The target was tetratricopeptide repeat protein 9C, from Tetrapoda.

Target sequence: MAEQTGAVDQCLLQASSFKSQGNKCYTEHRMRQAVSLYHKALLQLRSLDASLYSPLPGVGPTAVKLNSQQAEELKTLQADCYNNLAACLLQSQPPRYQRVYECSLQVLSLQPENVKALYRAGVSSYHLKDYTNAHHYLSQAASRAPKDGNIKRYVQLTDTALSTFREEEKQRYQGMFG

Starting binder sequence: SELERQILGYIAFFRQNGGFDPAYRDRYAAIERASPTDTPEQTLAKLASLKADAMRRAARVINELAASQ

The two are predicted to dock like this:
């Protein structure tokens, strides 16, 4: 019990340290180093994730038992690292929209109402030309932060893209069979 | 044990981010099969060696992920 608790706290502390170092690199525009450090943080946390272990008794090592504070810290650290990875990937040249989307979904699996993740899932979907999916995430982001200018802009872009698609379908349909 | 959890963490990381190699899973399974007849020191040495290899591979995978930035 005490040995397991100390090991859990050590993993959380090391992951928090990697995340903090990543944040410093990010603010200094050292994106490659930031991405590396966020991945190192997530790697440290993997041993604590119960979903990695067999549910079958006696198969492999047992999952670490986390108290409620440790479980909340794990979730927050994972979500923060995936959010920060998504931010880095969005600034790539060219932006890595498919990877931004995947990281944002990781955040949403942990924090379903995280506004930044909803926003980036929507933005990445828009640029991947999945406008229905973009509308799905951006409308949720707008519900959570109705005054955010970036969210408003992408809602407008998505609505325009959907309207253009519907108008092109209407013209195509009318031209085919009247 | 903690070493076992760390090794499973590395394997999961490779599946998600690249660098997956079934040899890591196979080596882990072999260590588990041998552990009832191995001394605890022998089991720990094998696990430590596997972790060290996984750590080196993870550094390469992370460098590749960062380099595509």
């Amino acid at each position: 019990m005490a040995e397991q608790t100390g090991a859990v706290d050590q993993c959380l502390l090391q992951a928090s340290s990697f995340k903090s170092q990543g944040n410093k690199c990010y603010t200094e525009h050292r994106m490659r180093q930031a991405v590396s450090l966020y991945h190192k943080a997530l790697l440290q946390l993997r041993s604590l994730d119960a979903s990695l272990y067999s549910p079958l008794p006696g198969v492999g090592p047992t999952a670490v038992k986390l108290n409620s504070q440790q479980a909340e810290e794990l979730k927050t650290l994972q979500a923060d690292c995936y959010n920060n990875l998504a931010a880095c990937l969005l600034q790539s040249q060219p932006p890595r929209y498919q990877r931004v989307y995947e990281c944002s979904l990781q955040v949403l699996s942990l924090q379903p109402e995280n506004v930044k993740a909803l926003y980036r899932a929507g933005v990445s979907s828009y640029h991947l030309k999945d406008y229905t999916n973009a509308h799905h995430y951006l409308s949720q982001a707008a519900s959570r932060a109705p005054k955010d200018g970036n969210i408003k802009r992408y809602v407008q872009l998505t609505d325009t893209a959907l309207s253009t698609f519907r108008e092109e379908e209407k013209q195509r349909y009318q031209g085919m069979f009247g | 044990s903690e070493l076992e959890r760390q090794i499973l963490g590395y394997i999961a990381f490779f599946r998600q981010n690249g660098g997956f190699d079934p040899a890591y899973r196979d080596r882990y399974a072999a260590i588990e099969r041998a552990s009832p007849t191995d001394t605890p020191e022998q089991t720990l040495a094998k696990l430590a060696s596997l972790k060290a290899d996984a750590m080196r591979r993870a550094a390469r995978v992370i460098n590749e992920l960062a380099a595509s930035q």

All structures and binding outcomes described here were computed, not measured.

## Variant 1: Q16D and E32R

In the binder's first helix, Q16 hydrogen-bonded to target R46 and Y82, while E32 in the second helix grazed target G60 and P61. Mutating both gave a predicted gain, making this the best design so far. D16 formed a salt bridge with R46, and binder R32 lay against target V59. Binder F13 also picked up target H39 and L42, although contacts with target L52 and Y53 were lost elsewhere. Pairing an acid with the arginine plausibly helped, but neither mutation was tested alone.

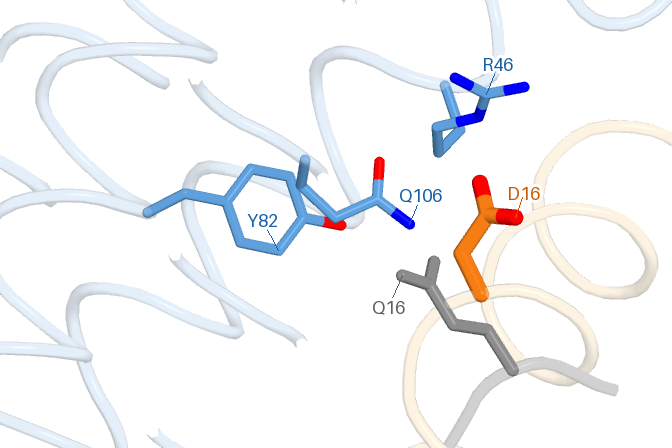
Q16D beside target R46, Y82 and Q106, with the old side chain gray, the new one orange and target residues blue. These views use one predicted model apiece and draw its polar contacts as dashes; some don't hold up in repeat predictions, and the text doesn't count them.

## Variant 2: D16S and Q69E

Binder D16 held the new salt bridge, and the terminal Q69 rested on target M31, R32 and V35, hydrogen-bonding to S92 and the C88 backbone. The pair was computed to be unfavorable. S16 kept only a hydrogen bond to R46. E69 reached target L89 and paired with R99 but left its old patch, so the new charge pair apparently did not cover the losses.

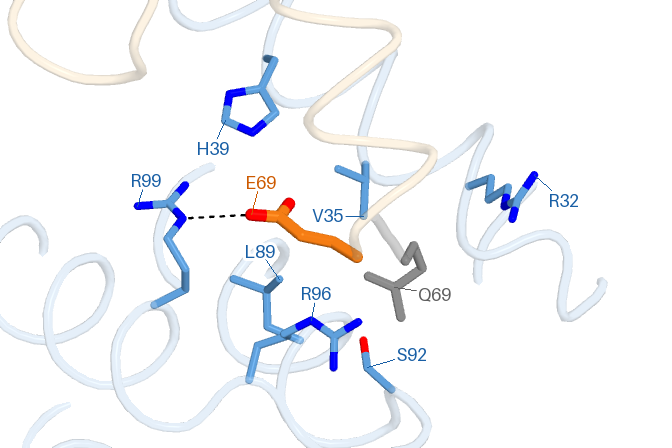
Q69E among target R32, V35, H39, L89, S92, R96 and R99.

## Variant 3: A12I and Q69S

Binder A12, in the first helix, touched target Y53, and Q69 sat on the patch around target V35. A predicted loss followed these mutations. I12 leaned on target R46, S69 only skimmed the patch, and binder F13 lost target H39 and L42. Serine was probably too small for its site, and isoleucine may have disturbed the neighboring phenylalanine.

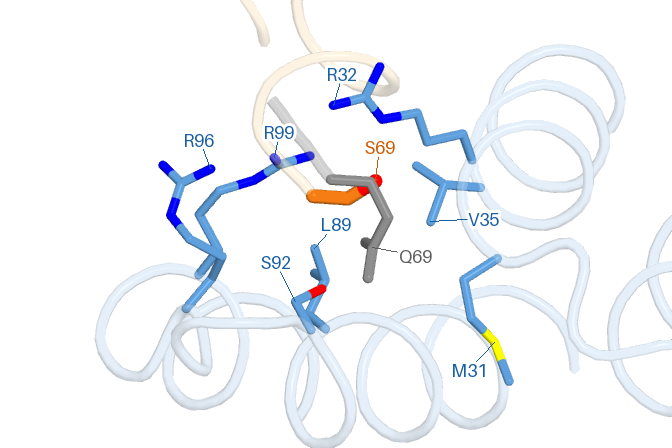
Q69S with target M31, R32, V35, L89, S92, R96 and R99.

## Variant 4: E4S and S68F

Near opposite ends of the binder, E4 contacted target P61, and S68 hydrogen-bonded to target R96 through both backbone and side chain. The predicted loss was large, and the binder could no longer be placed reliably. A bulky ring may not have suited the polar spot beside R96, but E4S could also have contributed.

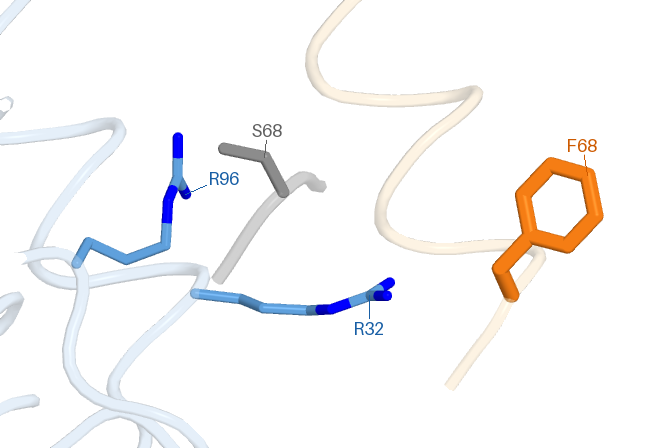
S68F near target R32 and R96, with the variant laid onto the earlier design's pose.

## Variant 5: F13E and A66R

Binder F13 nestled against target H39, L42, L43 and R46, and A66 in the third helix touched target S36. These mutations were computed to be strongly unfavorable, leaving the binding mode uncertain. Replacing an aromatic ring with a charge beside the target's leucines seemed the likelier cause.

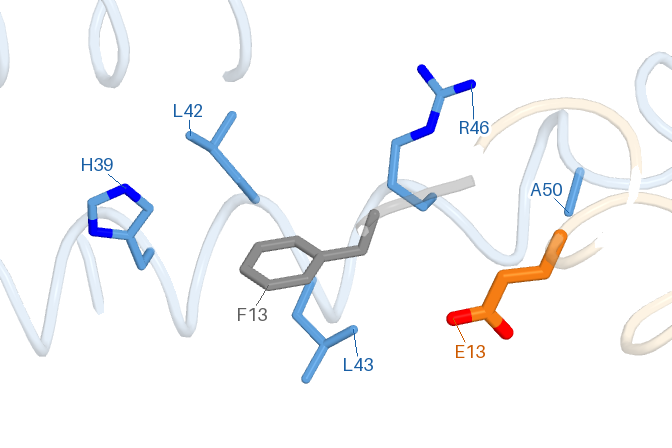
F13E by target H39, L42, L43, R46 and A50, with the variant superimposed on the earlier design's pose.

## Variant 6: E4Q and L65K

Binder E4 lay against target P61, and L65 in the third helix against target H39. This variant brought a large predicted loss, with no dependable model of the complex. Lysine would have put positive charge near target R96, which may explain it. However, both variants that changed E4 lost their pose, so that position could not be cleared.

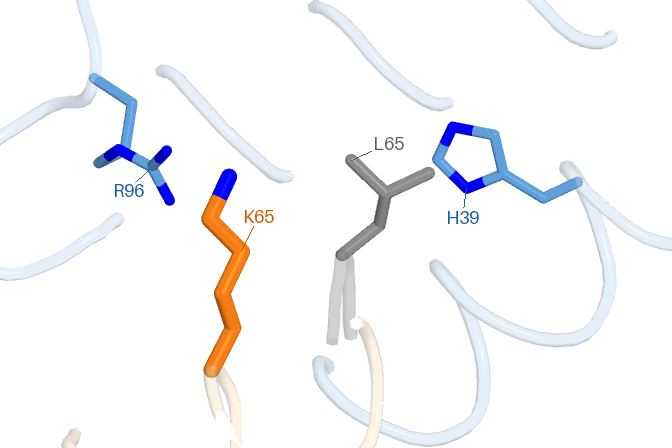
L65K near target H39 and R96, with the variant overlaid on the earlier design's pose.

## Variant 7: L8V and A66R

In the binder's first helix, L8 contacted target A50, S54 and P61, while A66 sat against target S36. The result was a predicted loss. V8 kept A50 and P61, R66 reached target R32 as well as S36, and binder N17 lost its packing with target Y82. Bringing two arginines together may have been costly. Still, the complex held with A66R, which pointed further toward F13E in variant 5.

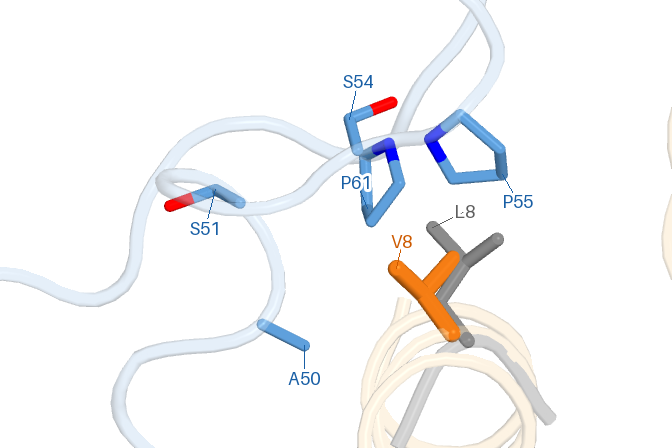
L8V with target A50, S51, S54, P55 and P61.

## Variant 8: D16E and A58I

Binder D16 paired with target R46, and A58 in the third helix only brushed target L43. Enlarging both was computed to be strongly unfavorable. E16 kept the salt bridge and I58 settled against L43, but binder N17 lost its hold on target Y82. Crowding was possible, though the contacts did not explain so large a loss.

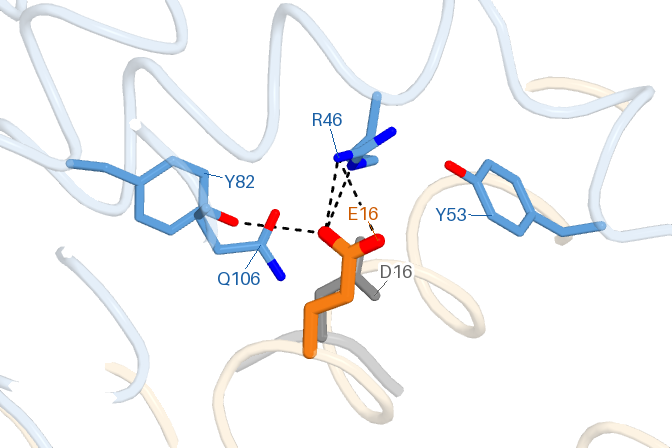
D16E beside target R46, Y53, Y82 and Q106.

## Variant 9: L8A and L65D

Binder L8 lay against target A50, S54 and P61, and L65 against target H39. Replacing both leucines produced a large predicted loss. A8 made little contact, and binder R5 moved from target P61 and T62 to S47. D65 hydrogen-bonded to H39, touched target L89 and formed salt bridges with target R96 and R99. Those pairings may not have repaid the cost of stripping water from a carboxylate and giving up the leucine.

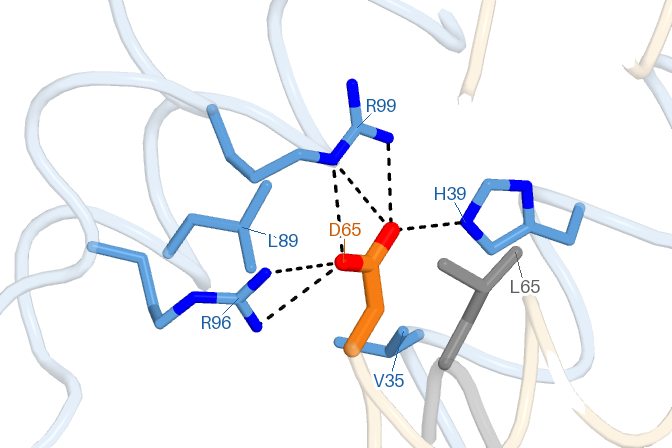
L65D among target V35, H39, L89, R96 and R99.

## Variant 10: L8A and Q69V

Binder L8 again started against target A50, S54 and P61, and Q69 against target M31, R32 and V35, with hydrogen bonds to C88 and S92. This combination was computed to be favorable and became the best design so far. V69 gave up the hydrogen bonds but fitted against M31, R32, V35 and S92, suggesting that a compact nonpolar group suited the patch. A8 merely grazed A50, binder R5 shifted to hydrogen-bond with target S47, and the L65 backbone bonded to target R99. Since variant 9 shared L8A, its loss probably came from L65D.

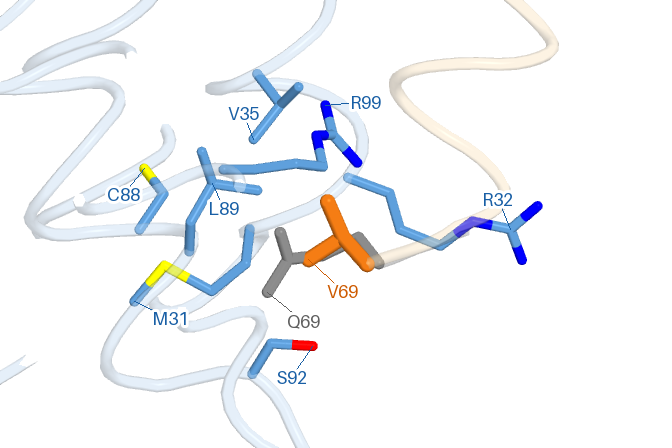
Q69V with target M31, R32, V35, C88, L89, S92 and R99.

## Variant 11: L3F and N17K

In the binder's first helix, L3 made no persistent contact with the target, and N17 now only brushed target H39. Mutating them gave a large predicted loss. Neither new side chain engaged the target steadily, the binder shifted, and its R5 lost packing with target S47. The contacts offered no clear reason for the shift.

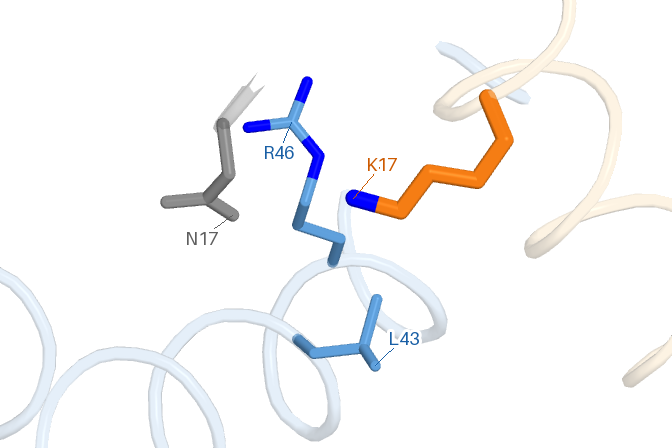
N17K near target L43 and R46, with the old binder laid onto the new pose.

## Variant 12: I7L and N17K

Binder I7, also in the first helix, had no lasting target contact, and N17 lay at the edge of target H39. Predicted binding was essentially unchanged, so neither mutation was kept. L7 grazed target L52, and K17 hydrogen-bonded to H39. Lysine was tolerated here, making L3F the likelier culprit in variant 11.

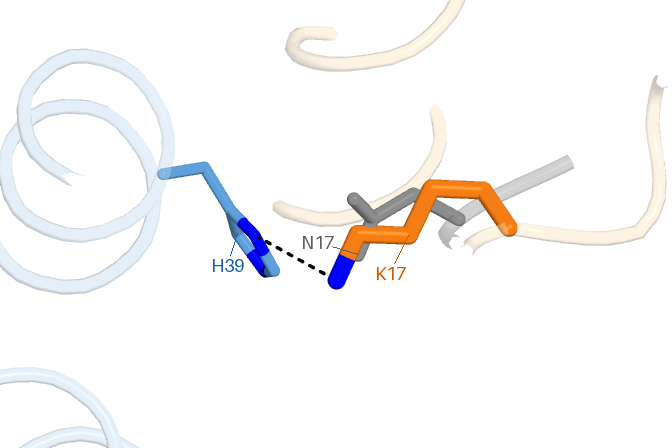
N17K beside target H39.

## Variant 13: I7L and A54L

Neither binder I7 nor A54, in the third helix, touched the target consistently. The variant was computed to be neutral and was not carried forward. Both leucines stayed clear of the target, which probably explained the lack of effect.

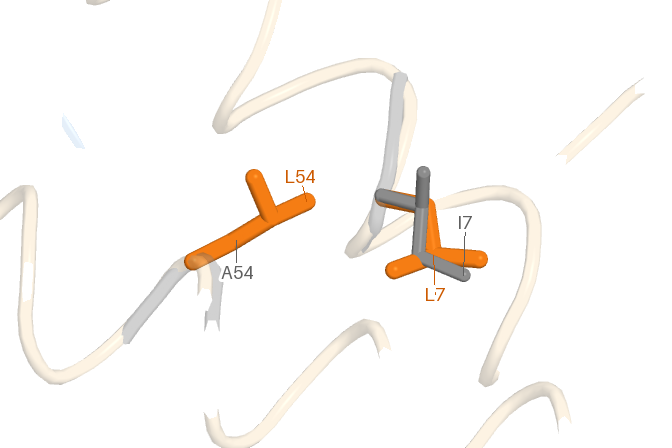
I7L and A54L, with no target residue close enough to be drawn.

## Variant 14: R5Q and D16L

Binder R5 hydrogen-bonded to target S47 and lay along V64, while D16 paired with target R46. Removing both charges was computed to be strongly unfavorable. Q5 made only glancing contacts around S47 and V64, as did L16 around R46. Binder Y28 gained contacts with target P57, but these apparently could not replace the lost polar anchors.

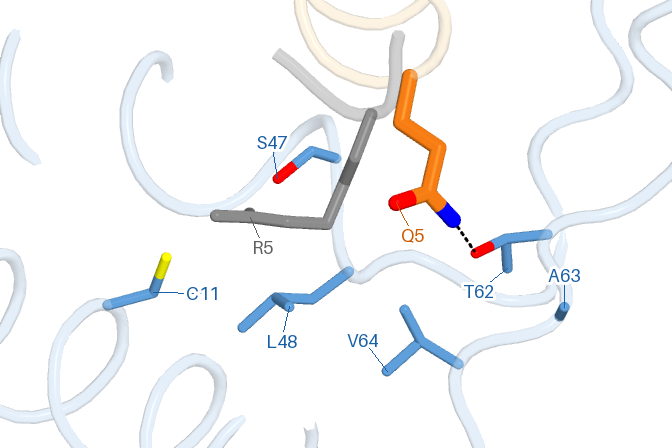
R5Q with target C11, S47, L48, T62, A63 and V64.

## Variant 15: N17K and S68A

Binder N17 skimmed target H39, and S68 hydrogen-bonded to target R99 and, through its backbone, to R96. There was no appreciable predicted gain or loss, and the best design so far stood. K17 again bonded to H39, while A68 kept only the backbone bond. The serine hydroxyl therefore seemed dispensable, unless the lysine offset its removal.

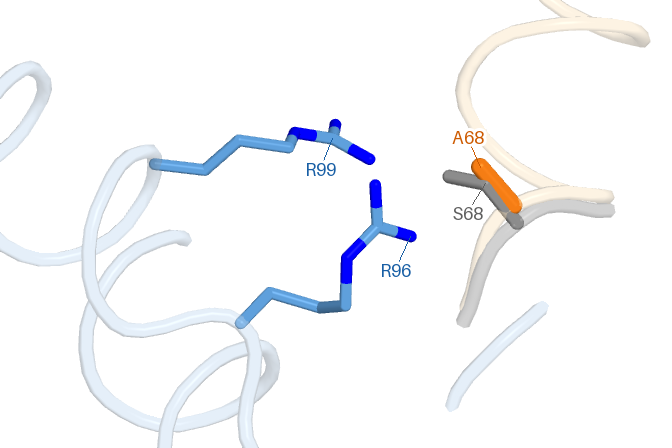
S68A beside target R96 and R99.

## Variant 16: A12E and R25V

Binder A12 lightly touched target R46 and A50, and R25 in the second helix rested on target L56. A large predicted loss resulted, and no trustworthy placement of the binder emerged. Glutamate may have crowded a tight spot, or valine may have been too short to reach the target's loop.

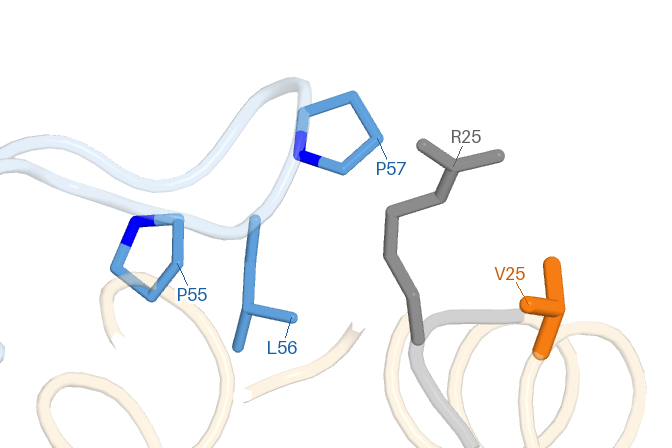
R25V near target P55, L56 and P57, with the variant laid onto the earlier design's pose.

## Variant 17: R5Q and R32I

Binder R5 engaged target S47 and V64, whereas binder R32 by now only grazed target V59. The pair was computed to be strongly unfavorable, with the binder's position unresolved. Both variants carrying R5Q suffered large predicted losses, suggesting that the arginine's reach and hydrogen bonding mattered, though it was never changed alone.

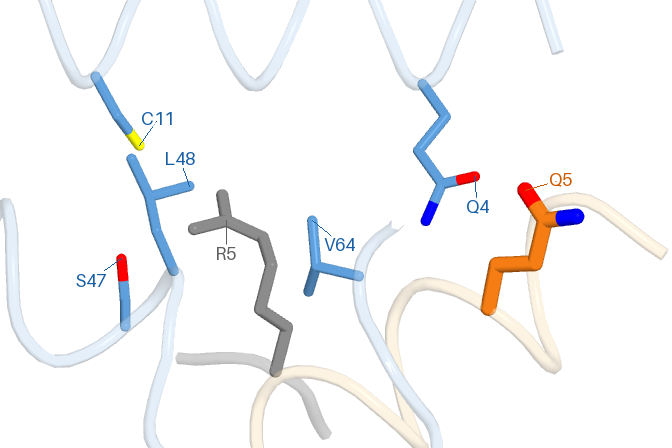
R5Q near target Q4, C11, S47, L48 and V64, with the variant overlaid on the earlier design's pose.

## What the predictions favored

The best design overall was variant 10, which carried L8A, Q16D, E32R and Q69V. It was a predicted gain over the start, with a confidently modelled interface.

Final binder sequence: SELERQIAGYIAFFRDNGGFDPAYRDRYAAIRRASPTDTPEQTLAKLASLKADAMRRAARVINELAASV

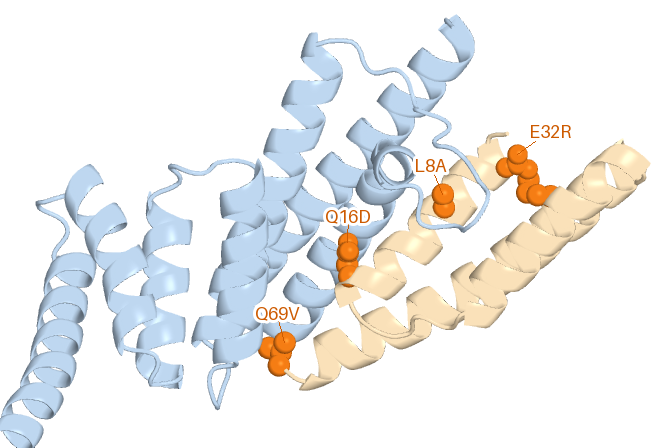
The final complex, with the target pale blue, the binder pale orange and side chains that differ from the start as orange spheres.

The predictions favored a nonpolar center along the target helix bearing H39 and L43. Binder Y10 and F13 covered L43, F13 and L65 met H39, and I62 and A66 sat over S36. Toward the edges, they favored a short acid at binder position 16 for target R46, arginine at 5 for target S47 and V64, and valine at 69 for the patch of target M31, R32 and V35. Binder R25 and Y28 lay against the target loop at L56 and V59, and the backbone at 65 and 68 bonded to target R99 and R96. Alanine sufficed at binder position 8.

Because mutations came in pairs, these preferences remained inferences. The predictions argued against charges at binder positions 13 and 65, even where salt bridges formed, against replacing R5 or D16, and against bulkier residues at 3, 12, 58, 66 and 68. Extra polar contacts did not by themselves bring a predicted gain, and variants that kept the nonpolar packing and the anchors at R5 and D16 generally fared better.